# Mutating a minibinder against a Coprobacillaceae Hpt domain-containing protein

The target was an Hpt domain-containing protein from Coprobacillaceae.

Target sequence: MNLKEAYQQFGGDYQGVMTRLQNEEMITRLAKKFIDDESYQSLKENLEKNNIDEAFRFVHTLKGICSNFGFNDLYESSCLLTEELRNRQTEHVEEYFKKITNDYEKVIQALKQLD

Starting binder: SEEEEEAKRYFRRQLNAYVYVFDMIKSGEIGEKPLRKMLEKVLEETKEELKEFVKKHRSSPKLKENFKKMVREKLKEGPPDEELIRFLRFLLEQ

Predicted structure:
């Protein structure tokens, strides 16, 4: 699977990231480093511990990464949870985290299939 | 040859990406520590690839001159950071 196909599979903005970074090989390296990023796992653990302040920090970080790499679906789902936790609301946390998990898994699956 | 054109395209892409990511990191606009670490790792990998690519092709005077021309173009753009300037000059001396 090439980089453009991976971005289509996980709902990313290939043209946006190419405009930003101008180098497909570099984008591939950056995206593969995301596989080892701990932001998602740290978010999950802090939500399980009901540590809302730390969960907010990690989802905000995840959002920033997604914005820079053009992971648009995961960016949008990260935005939902970021705003919920910014307001210290918990009504939709389970729902929004479920969306994040689904979008995150799509990204990881596609990135692991990159040549 | 097609191999020479591929080598020129590859070097140009990697050089451009190195300078761009270097500037992105130095701009201070990347606030997220994990993202900055990812960018710094890629920057270092790209730096090593540029060095190895110049070494790999040192026996081709035509490619060597083309790579130097590309590096001189980047220096002429006036990069503000002394670390970046030193690396670009290092590539010229190879």
């Amino acid at each position: 699977m090439n980089l453009k196909e991976a971005y289509q599979q996980f709902g990313g903005d290939y043209q946006g990231v190419m405009t930003r970074l101008q180098n497909e090989e570099m984008i591939t390296r950056l995206a593969k480093k995301f596989i080892d990023d701990e932001s998602y796992q740290s978010l999950k653990e802090n939500l399980e511990k009901n540590n809302i302040d730390e969960a907010f920090r990690f989802v905000h970080t995840l959002k920033g990464i997604c914005s820079n790499f053009g992971f648009n679906d995961l960016y949008e789902s990260s935005c939902l949870l970021t705003e919920e936790l910014r307001n210290r609301q918990t009504e939709h946390v389970e729902e929004y985290f479920k969306k994040i998990t689904n979008d995150y898994e799509k990204v990881i699956q596609a990135l692991k299939q990159l040549d | 040859s097609e191999e020479e054109e591929e080598a020129k395209r590859y070097f140009r892409r990697q050089l451009n990406a190195y300078v761009y990511v270097f500037d992105m990191i130095k701009s201070g606009e990347i606030g997220e520590k994990p993202l900055r670490k990812m960018l710094e790792k890629v920057l270092e990998e790209t730096k090593e690839e540029l060095k190895e690519f110049v070494k790999k092709h040192r026996s081709s005077p035509k490619l060597k001159e083309n790579f130097k021309k590309m590096v001189r173009e980047k220096l002429k753009e006036g990069p503000p950071d002394e670390e970046l300037i030193r690396f670009l000059r290092f590539l010229l001396e190879q």

All structures and binding outcomes here were predicted by computation, and none was measured.

## Step 1: Glu32 to His, Leu35 to Met

The binder's loop residue Glu32 rested against target Thr61, while Leu35 in helix 2 met target Ile65, Asn68 and Phe69. With both mutations in, predicted affinity worsened, so the starting design remained the reference. No reliable bound structure emerged to show which mutation was responsible.

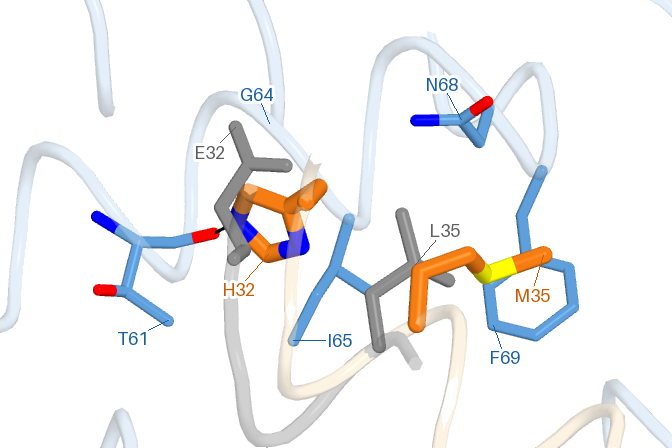
Glu32 to His and Leu35 to Met near target Thr61, Ile65 and Phe69, with old side chains gray, new ones orange and target residues blue. Here and below, any dashes link polar atoms that lie close in one sampled model; a bond that most other predictions lack is treated as absent in the text.

## Step 2: Met38 to Tyr, Val42 to Asp

In binder helix 2, Met38 touched target Lys33, Ile65 and Phe69, and Val42 touched target Met26, Arg29, Leu30 and Lys33. When it came to this pair, modelled binding got worse. The binder's placement was uncertain, but burying a charged Asp against Met26 and Leu30 may have been costly.

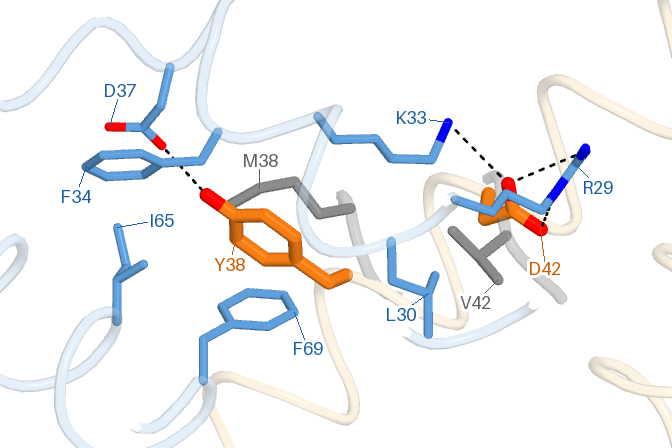
Met38 to Tyr and Val42 to Asp near target Arg29, Leu30, Lys33 and Phe69.

## Step 3: Lys41 to Arg, Glu45 to Asp

Both helix 2 residues met target Lys33, with Lys41 lying against it and Glu45 forming a salt bridge. Predicted binding suffered badly, and the complex could not be modelled with confidence. Both charges were preserved, so geometry probably mattered: Asp has less reach than Glu, and Arg is bulkier than Lys.

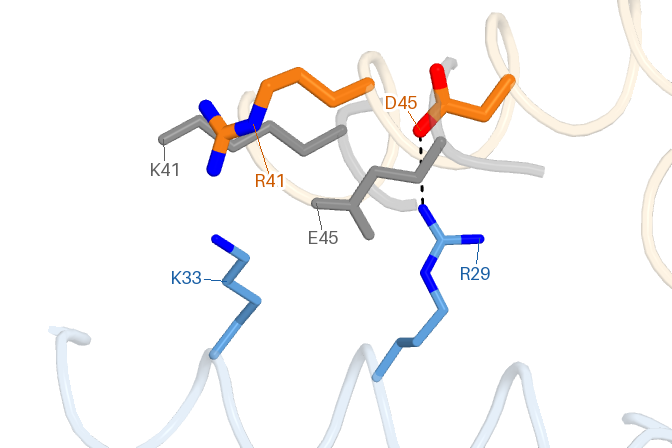
Lys41 to Arg and Glu45 to Asp beside target Arg29 and Lys33.

## Step 4: Tyr20 to Val

Tyr20, in binder helix 1, leaned on target Arg20 and Leu21 and hydrogen-bonded to the Arg20 backbone. Taken on its own, the mutation appeared to favor binding in the prediction, and this design became the reference. Val lost the hydrogen bond and only grazed those two residues, so the contacts did not explain the gain.

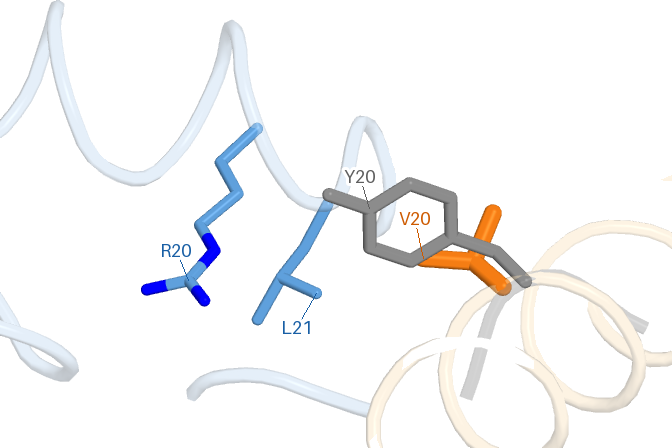
Tyr20 to Val beside target Arg20 and Leu21.

## Step 5: Pro34 to Gln

Pro34 sat early in binder helix 2, against target Thr61. With Gln included, the binder was predicted to fall far short of the reference. Gln still touched Thr61, which suggested a backbone effect: proline's rigid ring may have helped shape the start of the helix.

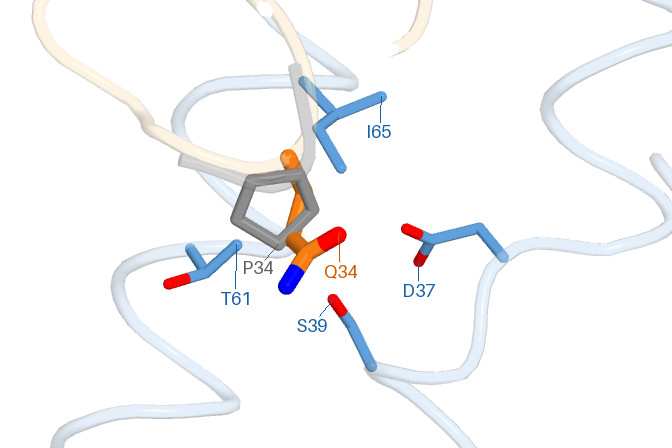
Pro34 to Gln near target Asp37, Thr61 and Ile65.

## Step 6: Glu32 to His, Thr46 to Leu

Binder Glu32 now contacted target Thr61 and Gly64, while Thr46 in helix 2 touched target Met26 and hydrogen-bonded to target Arg29. With these mutations, the design ranked far below the reference in predicted binding. It had no dependable placement. His32 had also appeared in step 1, making it a suspect, though it was never tested alone.

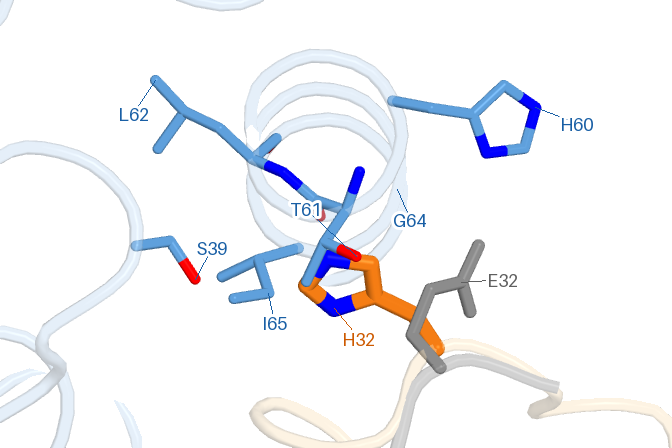
Glu32 to His, laid onto the earlier design's pose, near target His60, Thr61 and Gly64.

## Step 7: Leu35 to Met, Met38 to Glu, Val42 to Ile

These residues lined one face of binder helix 2. Leu35 met target Ile65, Asn68 and Phe69; Met38 met target Lys33, Ile65 and Phe69; and Val42 met target Met26, Arg29, Leu30 and Lys33. Predicted affinity improved, and all three mutations entered the reference.

The binder shifted on the target. Met35 lay against target Lys33, Phe34, Ile65 and Phe69, and Ile42 against target Met26, Arg29 and Leu30. Glu38 formed a salt bridge with Arg29 while touching Leu30 and Lys33.

Elsewhere, binder Asn16 gained a hydrogen bond to the target Arg20 backbone, Val20 settled against target Leu21, and Met24 reached target Asn68. Binder Arg13 lost its bonds to target Asn23 and Glu25, and binder Ala17 left Asn23. The new arrangement plausibly matched nonpolar side chains to the hydrophobic patch and an acid to its basic edge, but no single mutation could be credited.

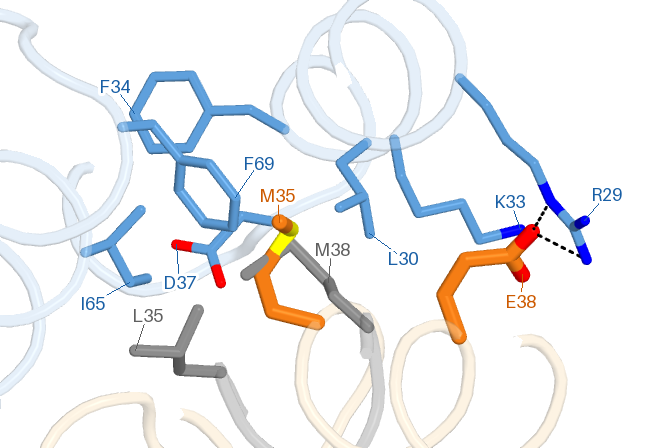
Leu35 to Met and Met38 to Glu among target Arg29, Lys33, Phe34, Ile65 and Phe69.

## Step 8: Leu39 to Met

Leu39, in binder helix 2, rested on target Leu30. With Met there, computed binding got much worse. Met reached both Leu30 and target Phe69, and the binder's loop gained contacts with target Asp37, Phe58 and Asn68. However, binder Met24, Ile30 and Pro34 parted from target Phe69, Ile65 and Lys33, respectively. The longer side chain may have disturbed the surrounding fit.

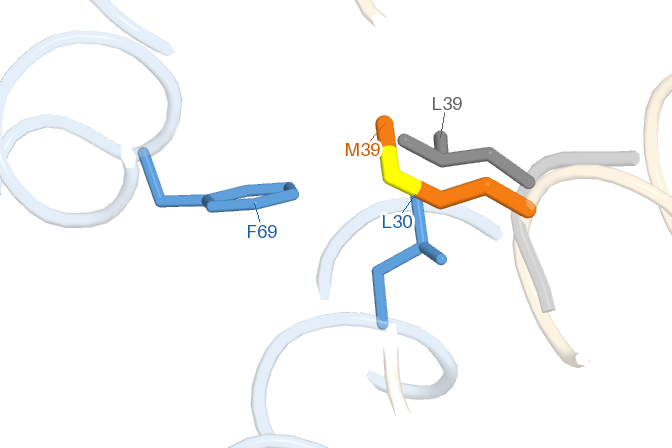
Leu39 to Met beside target Leu30 and Phe69.

## Step 9: Lys41 to Glu, Glu65 to Ser

Binder Lys41 only brushed target Arg29, and binder Glu65, in helix 3, had no consistent partner on the target. Predicted binding suffered with this pair. Glu41 formed no salt bridge to Arg29, Ser65 stayed uninvolved, and binder Glu29 lost touch with target His60. These small changes offered no clear explanation.

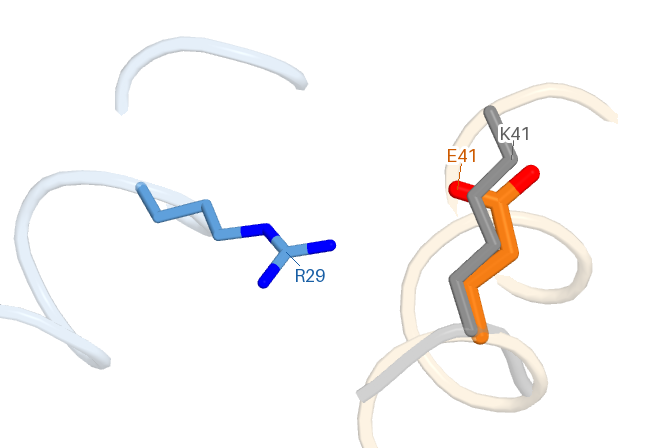
Lys41 to Glu beside target Arg29.

## Step 10: Arg13 to Lys, Thr46 to Leu

Arg13, in binder helix 1, touched target Asn23, while binder Thr46 no longer made a lasting contact. Taken together, the mutations appeared to favor binding in the model, and both joined the reference. Lys13 kept the Asn23 contact, and Leu46 reached target Met26. That added hydrophobic contact was a plausible cause, although neither mutation was isolated.

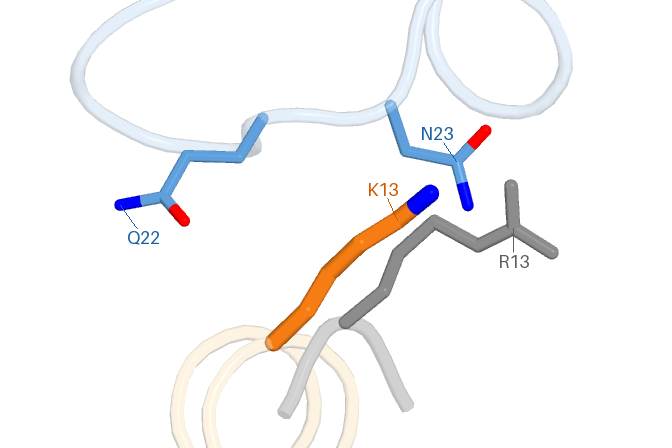
Arg13 to Lys beside target Gln22 and Asn23.

## Step 11: Gly28 to Ser, Met35 to Lys, Glu45 to Trp

The binder's loop residue Gly28 skimmed target Asn68, Met35 nestled among target Lys33, Phe34, Ile65 and Phe69, and Glu45 formed a salt bridge with target Arg29. As long as these mutations were included, the binder was expected to underperform the reference by a wide margin. No convincing complex resulted. Putting a charge in a largely nonpolar site and removing the acid could both have hurt.

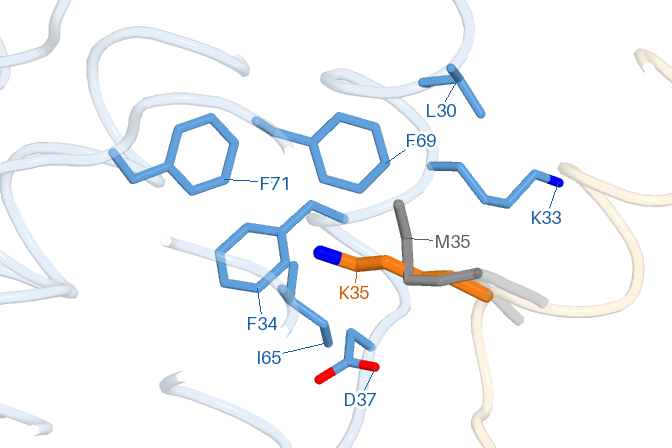
Met35 to Lys, laid onto the earlier design's pose, near target Lys33, Phe34, Ile65 and Phe69.

## Step 12: Gly28 to Tyr, Met35 to Ile, Glu38 to Phe

Binder Gly28 lay just within reach of target Asn68, Met35 occupied the site around target Phe34 and Phe69, and Glu38 paired with both target Arg29 and Lys33. With this trio, predicted binding ranked far below the reference. The new contacts were unclear, but Phe could not form Glu38's salt bridges, and branched Ile or bulky Tyr may have fitted poorly.

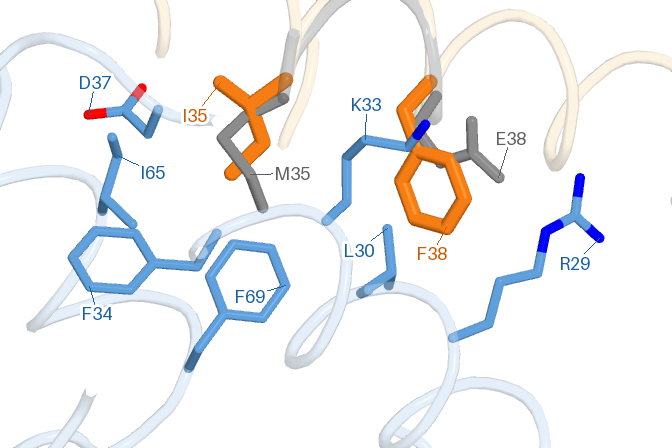
Met35 to Ile and Glu38 to Phe, laid onto the earlier design's pose, near target Arg29, Lys33, Phe34 and Phe69.

## Step 13: Glu38 to Met, Lys47 to Met

In binder helix 2, Glu38 bridged target Arg29 and Lys33 and touched target Leu30, whereas Lys47 had no regular contact. Predicted affinity worsened sharply, and no trustworthy placement was found. Losing the salt bridges seemed the likelier cause. Met had been the original residue at 38, but the shifted interface may have come to depend on an acid.

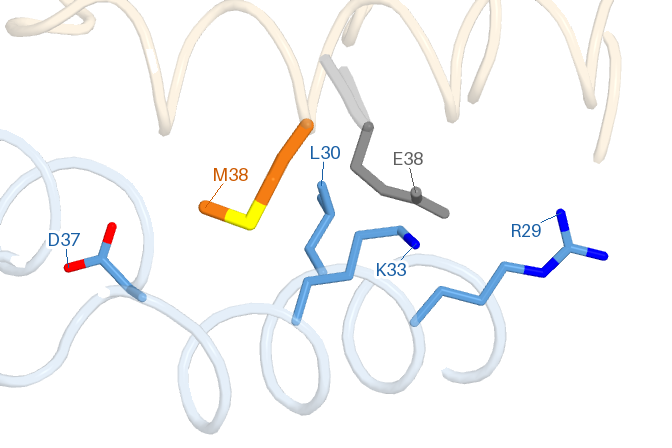
Glu38 to Met near target Arg29, Leu30 and Lys33.

## Step 14: Pro34 to Gln

Binder Pro34 by now lay against target Lys33, Asp36 and Asp37. When it came to Gln in this setting, modelled binding got worse. Gln kept only Asp36, and binder Leu39 lost target Phe69, although binder Glu38 added contact with target Arg29. Proline had thus been preferred in both arrangements, consistent with a role in shaping the helix.

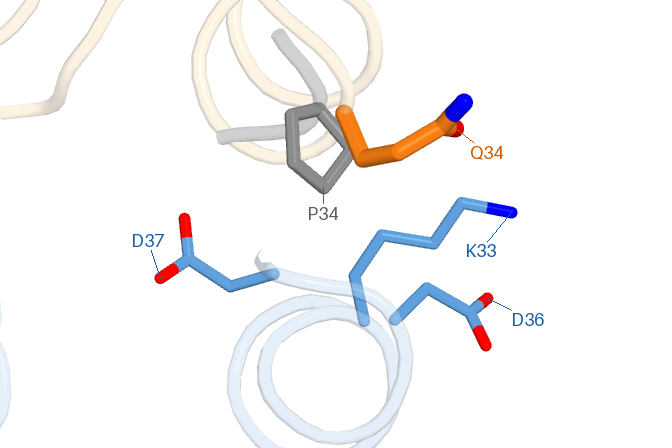
Pro34 to Gln beside target Lys33, Asp36 and Asp37.

## Step 15: Gln14 to Ser, Glu45 to Leu

Gln14, in binder helix 1, made glancing contact with target Asn23, while binder Glu45 paired with target Arg29. Predicted binding suffered heavily, leaving the bound arrangement unresolved. Leu could not replace the salt bridge, which probably mattered more than the peripheral change at 14.

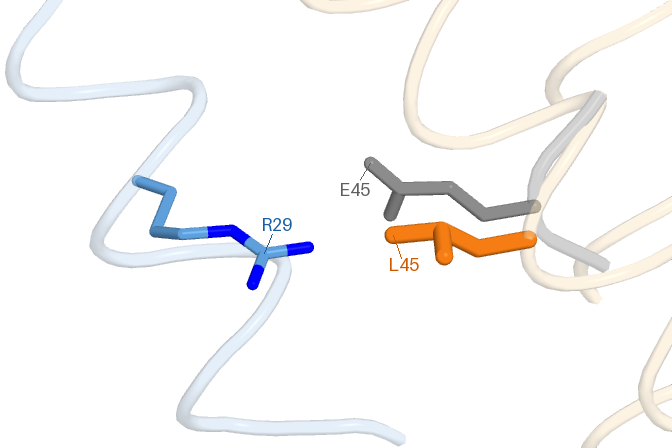
Glu45 to Leu beside target Arg29.

## Step 16: Glu29 to Arg, Ile42 to Met, Glu45 to Gln

The binder's loop residue Glu29 touched target His60, Ile42 met target Met26, Arg29 and Leu30, and Glu45 paired with that same arginine. Taken as a set, the mutations appeared to strongly disfavor binding in the prediction.

Met42 kept Met26 and Leu30, but neither it nor Gln45 held target Arg29. The binder's new Arg29 touched target Gly64 and made a backbone hydrogen bond to target Asn68, and binder Glu32 made one to target Asp37. Meanwhile, binder Ile30 lost target Ile65, and Pro34 lost target Lys33 and Asp37. The new loop bonds apparently could not offset the lost salt bridge and packing.

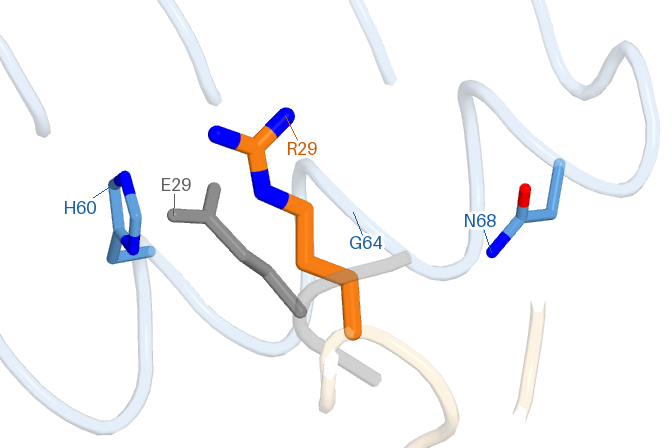
Binder Glu29 to Arg near target His60, Gly64 and Asn68.

## Step 17: Met24 to Leu

Met24, in binder helix 1, spanned target Leu21, Asn68 and Phe69. With Leu, the design ranked below the reference in predicted binding. Leu retained only Asn68. Binder Val21 gained target Met26, but binder Glu29, Leu39 and Leu46 lost target His60, Phe69 and Met26, respectively. The shorter, branched side chain probably lacked Met's reach.

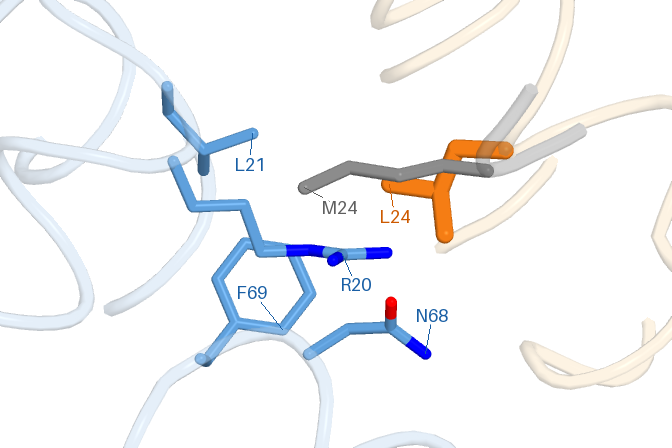
Met24 to Leu near target Leu21, Asn68 and Phe69.

## The best design and what this target wants

The best design came from step 10 and ranked far above the start in predicted binding. It carried Arg13 to Lys, Tyr20 to Val, Leu35 to Met, Met38 to Glu, Val42 to Ile and Thr46 to Leu, and its interface was modelled with confidence.

Final binder: SEEEEEAKRYFRKQLNAYVVVFDMIKSGEIGEKPMRKELEKILEELKEELKEFVKKHRSSPKLKENFKKMVREKLKEGPPDEELIRFLRFLLEQ

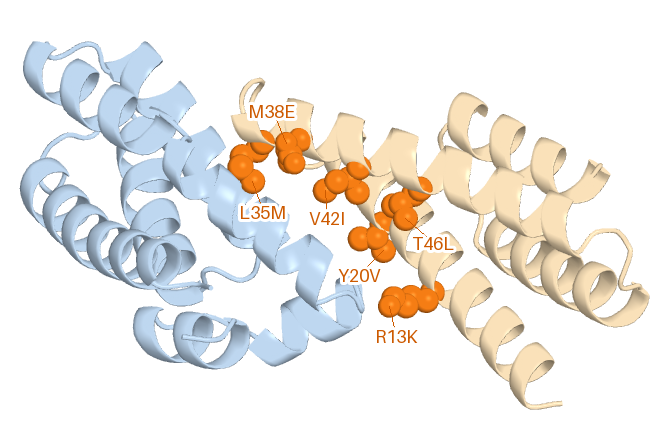
The final complex, with the target pale blue, the binder pale orange and side chains that differ from the start as orange spheres.

The predictions favored a hydrophobic stripe on binder helix 2, with Met35, Leu39, Ile42 and Leu46 covering target Met26, Leu30, Phe34, Ile65 and Phe69. Beside it, they favored glutamates at binder positions 38 and 45, facing the basic patch of target Arg29 and Lys33. Several of these preferences were inferred from combined mutations. Single mutations gave firmer support on the binder for rigid Pro at 34, Leu over Met at 39, Met over Leu at 24, and small Val over Tyr at 20.

The models argued against removing either glutamate, and more tentatively against charges at binder positions 35 and 42 or His at 32. Even conservative swaps called for care, since exchanging Leu and Met at 24 or 39 lowered predicted binding and altered contacts well beyond the mutated residue.